Mutating a nanobody against an archaeal recombinase protein

The target was a resolvase/invertase-type recombinase catalytic domain-containing protein from Euryarchaeota.

Target sequence: MQPKNEELLKFEGIISELKRRDIVVLTHRPTRWGYVVDAVIPSEKVVILKMPDFFKFGVAMRMLQDLTTKLNGDGYQVLMMPRRKMNAEQISAFCDEISVKSPVLAA

Starting nanobody, numbered sequentially along the chain: EVQLVESGGGVVQPGGSLRLSCAASGFTVSLRRMYWYRQAAGIERELIASISRVGRTDYVKSVKGRFTISRDNSENTMYLQMNSLRAEDTGLYYCATRENSLLGGDFIDHWGQGTLVTVSS

The two are predicted to dock like this:
Amino acid sequence: MQPKNEELLKFEGIISELKRRDIVVLTHRPTRWGYVVDAVIPSEKVVILKMPDFFKFGVAMRMLQDLTTKLNGDGYQVLMMPRRKMNAEQISAFCDEISVKSPVLAA
Amino acid sequence: EVQLVESGGGVVQPGGSLRLSCAASGFTVSLRRMYWYRQAAGIERELIASISRVGRTDYVKSVKGRFTISRDNSENTMYLQMNSLRAEDTGLYYCATRENSLLGGDFIDHWGQGTLVTVSS
């Protein structure tokens, strides 16, 4: 219930920010191993995963580790979306780990 | 366990060059964004350069054109080539990376111990 709406809004916020940075993002992409990943950023070889409700315990972690190992083998970094609510600043910080349109500048 | 070890710091005259190394263990350097920071005495660490998974590099204005970040994936090592060094480049140089937690998606910062660069005449 609450995680569905909040996770969707958080995910859409991240996707919107990446698009605002002129980064191509592909969503809901199947893999050859049967897993479906929530987002792929081909230019940076990054995959983003949402934390679904049923992935709470050891079984979910084993599946995530397996998927991560497989994606790492294909040269992709896997980023899990934070479980916590994220404001715009936190969304921007998450996206900075992927590819910055605002490169690192002296403060 | 993630570990980062910097080396290559030393004393050099203005205009000189140094190459810093960041040896990594517990992860693969080509699978994450890697960072160089520096810290002058009494100042907070500042980010100076980064290299993405795909090799895209970013630099702050004060070092752009003088410093070059690179990596050697077979050695699991990142480098910082520093040319045309100035007195203002004096400080502790740290390499860093951020680990994304699969349990909650938070980022955990990993730092090396730092290597000292002194630019003096």

Every gain, loss or tie in binding described here, like every structure, was computed rather than measured.

The first variant carried Leu103→Phe in the binder's CDR3, where leucine rested against Met61 in a target helix. Its affinity was estimated to be close to that of the starting design, so leucine stayed. The phenylalanine only grazed target Met51, Phe57, Met61 and Arg83, suggesting that the larger ring found no snugger fit on this mostly hydrophobic patch.

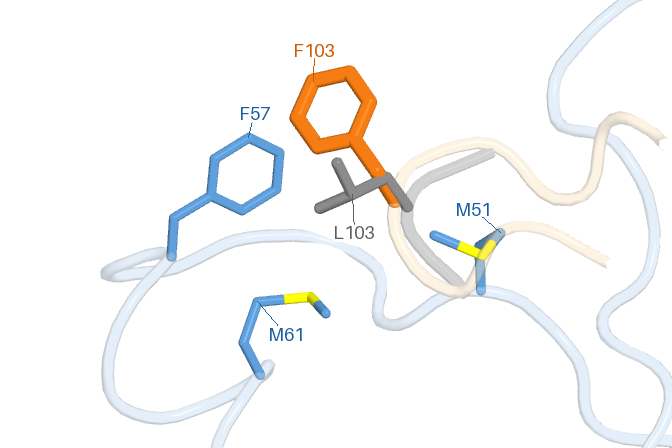
Leu103→Phe, with the old side chain in gray, the new one in orange, and target Met51, Phe57 and Met61 in blue. The close-ups each come from a single predicted structure, whose polar contacts are dashed; the text follows the consensus of the predictions, so the two can differ.

Next came Leu103→Gly, which removed the side chain that met target Met61. The result was predicted to be a looser binder than the starting design. It could not be placed reliably on the target, but since phenylalanine had been tolerated, the position probably needed some hydrophobic bulk.

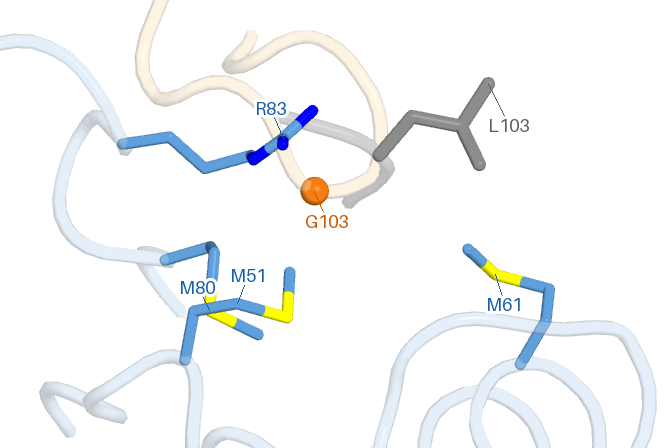
Leu103→Gly laid onto the earlier design's pose, with target Met51, Met61, Met80 and Arg83.

In CDR2, Ser52→Lys replaced a serine that hydrogen-bonded to target Glu44. Predicted binding after this mutation was far worse than that of the starting design, and no dependable bound structure emerged. Although lysine can pair with glutamate, its long side chain may not have fitted where the small serine sat.

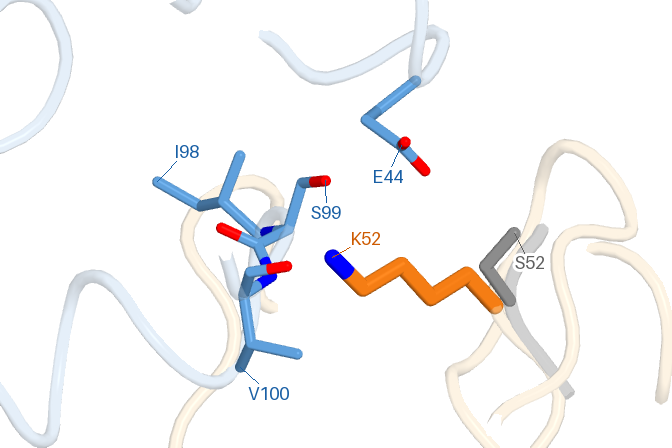
Ser52→Lys superimposed on the earlier design's pose, with target Glu44, Ile98, Ser99 and Val100.

Back in CDR3, Leu102→Tyr changed a leucine that lay against Met80 on a target strand. The mutation worsened computed binding by a wide margin. The new contacts were uncertain, but a rigid, hydroxyl-bearing ring plausibly suited this nonpolar spot less well than leucine.

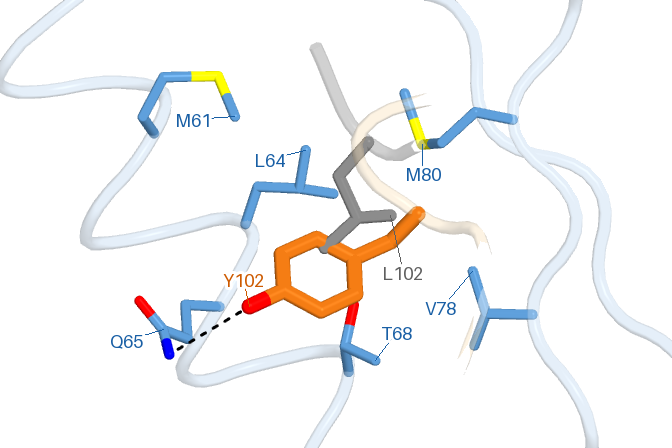
Leu102→Tyr, with target Met61, Leu64, Gln65, Thr68, Val78 and Met80.

Gly105→Leu added a side chain where CDR3 skimmed target Met80, Met81 and Pro82. Against the starting design, it likely lost on binding, and the modelled complex was unreliable. Glycine takes little room and permits unusual backbone angles, either of which the loop may have needed.

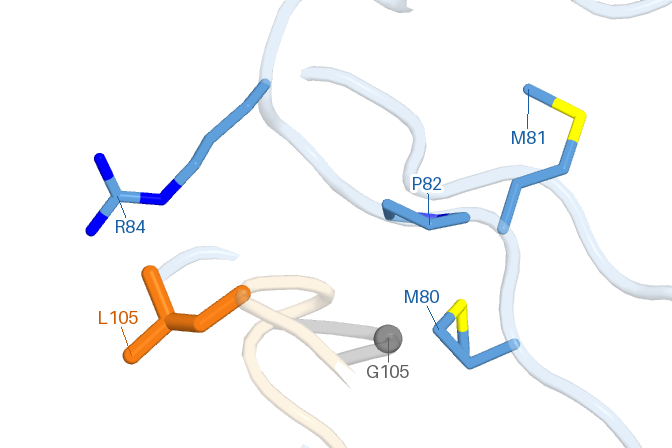
Gly105→Leu laid onto the earlier design's pose, with target Met80, Met81, Pro82 and Arg84.

In CDR1, Arg32→Asn shortened a residue that made only glancing contact with target Gln77. This variant's affinity was estimated to be higher than that of the starting design, and it became the best design so far. Asparagine touched Gln77 just as lightly, so the contacts did not explain the gain. Asn32 was carried forward.

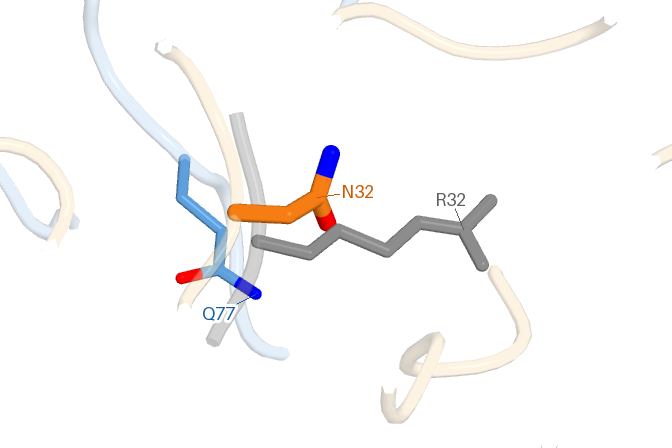
Arg32→Asn, with target Gln77.

The next mutation was Asn100→Leu in CDR3, where asparagine sat against target Leu79 and Met80 and hydrogen-bonded to the Met80 backbone. The variant was predicted to be a far looser binder than the best design so far, and its position on the target was unresolved. Leucine is similar in size, but its side chain cannot form hydrogen bonds, so it probably left the target's backbone without a partner.

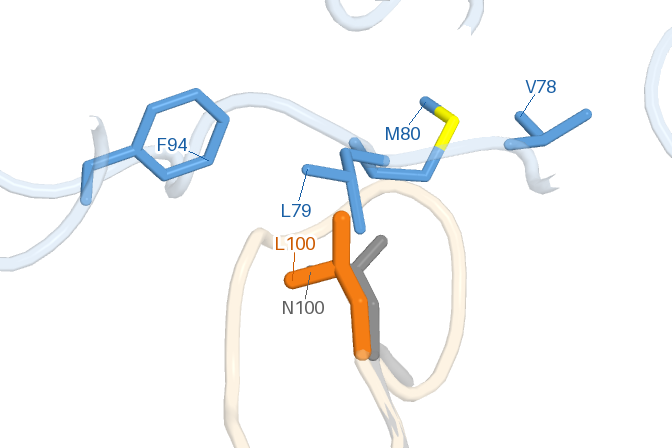
Asn100→Leu superimposed on the earlier design's pose, with target Val78, Leu79, Met80 and Phe94.

Leu31→Gln put a polar amide in CDR1, where leucine leaned on target Asn72 and Gly75. Modelled binding afterwards was worse than that of the best design so far. Glutamine kept no lasting contact with the target, perhaps because its amide was better satisfied in water than on the surface leucine had covered.

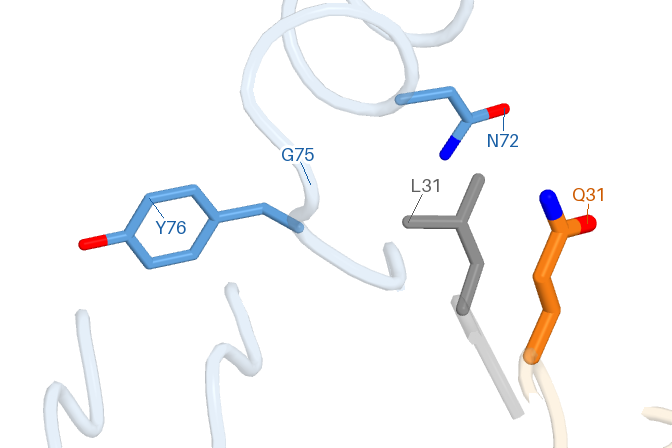
Leu31→Gln, with target Asn72, Gly75 and Tyr76.

Leu102→Tyr was then tried in the Asn32 design, where the leucine contacted target Leu64 and Met80. It worsened predicted binding here too. The tyrosine reached target Met61, Leu64, Thr68 and Met80 and hydrogen-bonded to Thr68, so a shortage of contacts was not the explanation. Accommodating the larger, more polar ring may have cost more than those contacts returned.

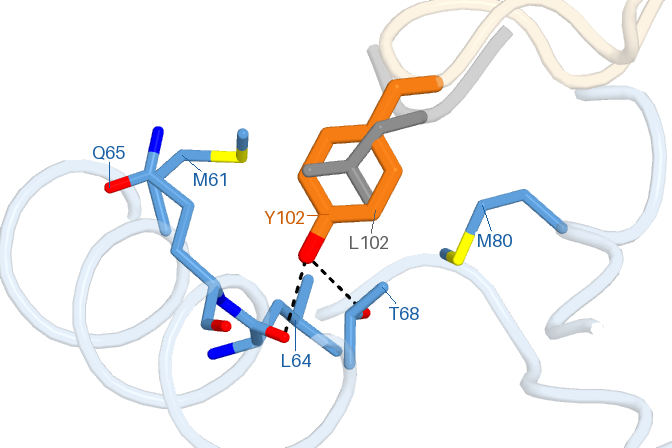
Leu102→Tyr, with target Met61, Leu64, Gln65, Thr68 and Met80.

Leu31→Asn placed a shorter amide at the CDR1 position that covered target Asn72 and Gly75. Against the best design so far, it was predicted to lose on binding. Asparagine gave up both contacts and merely brushed target Gln77. Taken with the glutamine result, this suggested that leucine's nonpolar character mattered.

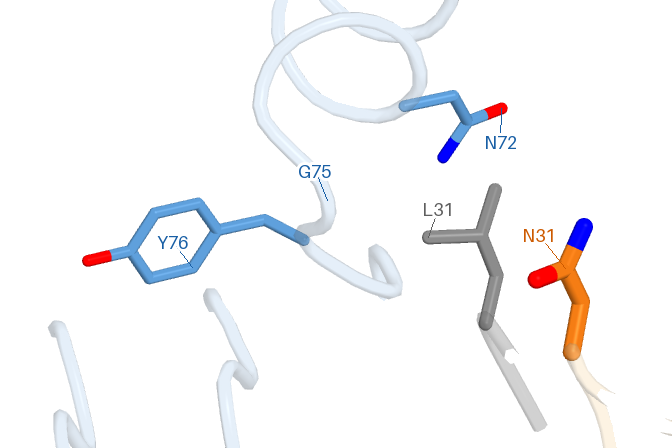
Leu31→Asn, with target Asn72, Gly75 and Tyr76.

Gly104→Thr altered a CDR3 glycine in faint contact with the target loop of Met81, Pro82 and Arg83. The variant's estimated affinity was higher than that of the best design so far, and Thr104 was kept alongside Asn32. Its backbone hydrogen-bonded to the backbone of target Arg83. Glycine had made that bond in the starting design, so the less flexible threonine probably steadied an arrangement already within the loop's reach.

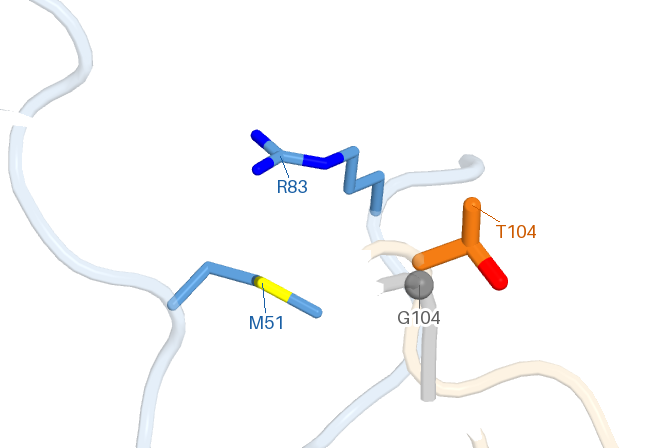
Gly104→Thr, with target Met51 and Arg83.

With Thr104 in place, Gly105→Leu was evaluated again, replacing a glycine that lightly touched target Met51, Met80, Met81 and Pro82. The resulting nanobody was computed to bind far more loosely than the best design so far, with no trustworthy placement. Unlike its neighbor, this position seemed to depend on glycine's smallness or flexibility.

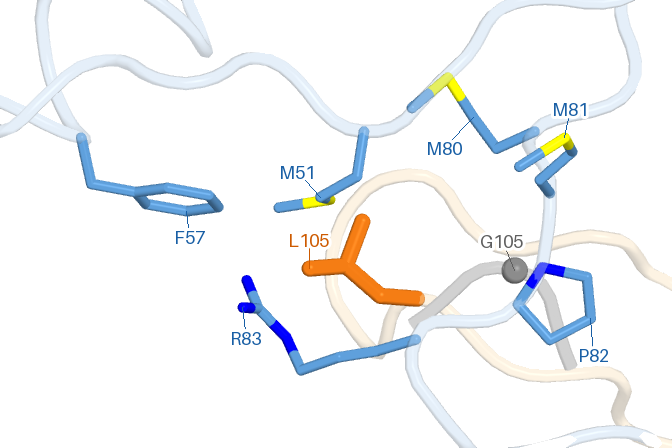
Gly105→Leu, with target Met51, Phe57, Met80, Met81, Pro82 and Arg83.

Arg53→Val removed a well-connected CDR2 arginine, which lay along target Glu44, Lys45, Val46 and Gln77 and hydrogen-bonded to Gln77 and the Glu44 backbone. Predicted binding after the mutation was better than that of the best design so far, and Val53 joined Asn32 and Thr104. Valine contacted only Gln77, and the binder's Asn32 lost a hydrogen bond to that residue, so the contacts alone did not account for the gain. A compact, neutral side chain may have avoided the cost of immobilizing a long, positive one beside target Lys45.

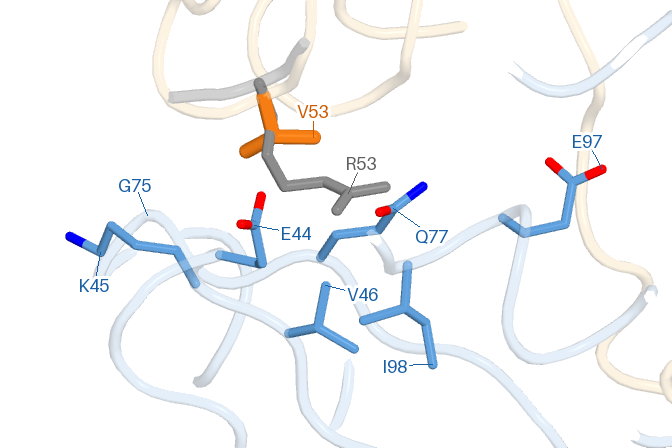
Arg53→Val, with target Glu44, Lys45, Val46, Gly75, Gln77, Glu97 and Ile98.

Late in CDR3, Asp109→Tyr replaced an aspartate that just reached target Leu105 and Ala106. It left computed binding about the same, and aspartate was retained. Tyrosine found no stable contact, while the binder's Tyr35, Tyr37 and Arg98 lost theirs with target Leu105. The tie suggested that this packing near the target's C-terminus contributed little.

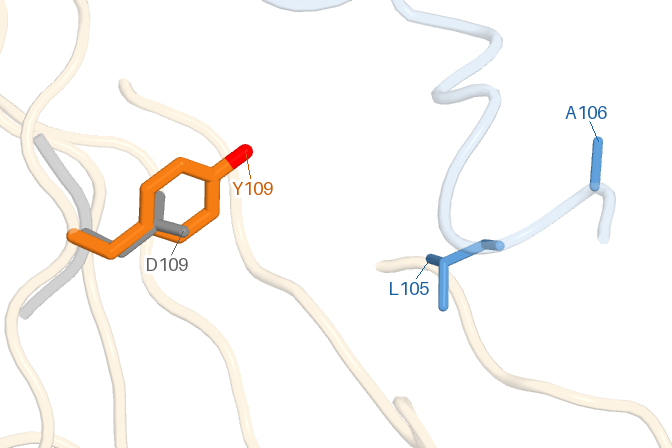
Asp109→Tyr, with target Leu105 and Ala106.

Val53→Trp put a large aromatic ring where the CDR2 valine met target Gln77. Against the best design so far, it was expected to lose on binding, so valine stayed. Tryptophan hydrogen-bonded to the backbone of target Glu44 and Lys45 and pressed against Val46 and Gln77. Elsewhere, binder Arg33 gained a hydrogen bond to the target's Glu97 backbone, while binder Leu31 lost contact with target Gly75. As with arginine, bulk apparently carried a cost, here perhaps by shifting CDR1.

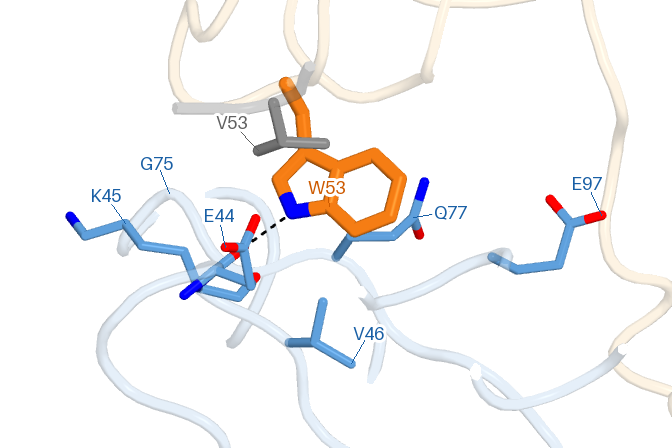
Val53→Trp, with target Glu44, Lys45, Val46, Gly75, Gln77 and Glu97.

Asn100→Leu was repeated in the design carrying Asn32, Val53 and Thr104, where Asn100 still lay against target Leu79 and Met80 and bonded to the Met80 backbone. The variant's affinity was estimated to be far lower than that of the best design so far. Again no reliable complex emerged, supporting the inference that this hydrogen bond anchored CDR3.

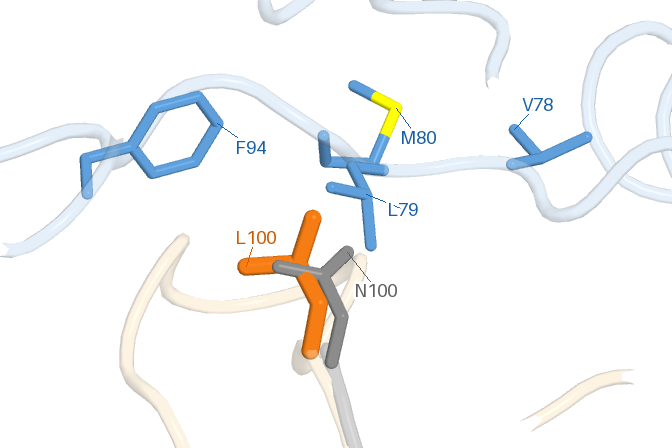
Asn100→Leu laid onto the earlier design's pose, with target Val78, Leu79, Met80 and Phe94.

The best design overall combined Arg32→Asn, Arg53→Val and Gly104→Thr. It was predicted to bind far better than the starting nanobody, and its interface was modelled with confidence.

Final sequence: EVQLVESGGGVVQPGGSLRLSCAASGFTVSLNRMYWYRQAAGIERELIASISVVGRTDYVKSVKGRFTISRDNSENTMYLQMNSLRAEDTGLYYCATRENSLLTGDFIDHWGQGTLVTVSS

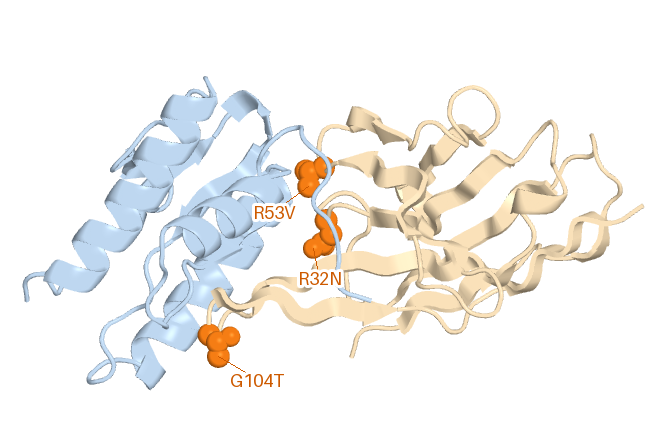
The whole final complex, with the target in pale blue, the binder in pale orange and the side chains that differ from the start as orange spheres.

The predictions favored a binder whose CDR3 fitted closely around target Leu79 to Arg84 and the nearby helices. That meant a hydrogen-bonding asparagine at binder position 100, leucine at 102, a hydrophobic residue such as leucine or phenylalanine at 103, threonine at 104 and glycine at 105. Outside CDR3, they favored nonpolar leucine at 31, asparagine over arginine at 32, small serine at 52 and compact valine at 53. In the final model, binder Phe107 also rested on target Leu79, Phe94 and Glu97, and binder Arg56, Arg98 and Asp106 formed salt bridges with target Glu44, Glu97 and Arg84, respectively, although no variant tested these positions.

The predictions disfavored leucine at binder positions 100 and 105, lysine at 52, tyrosine at 102, glycine at 103, amides at 31 and bulky residues at 53. At positions 53 and 102, they preferred a modest aliphatic side chain even when a larger one touched more of the target.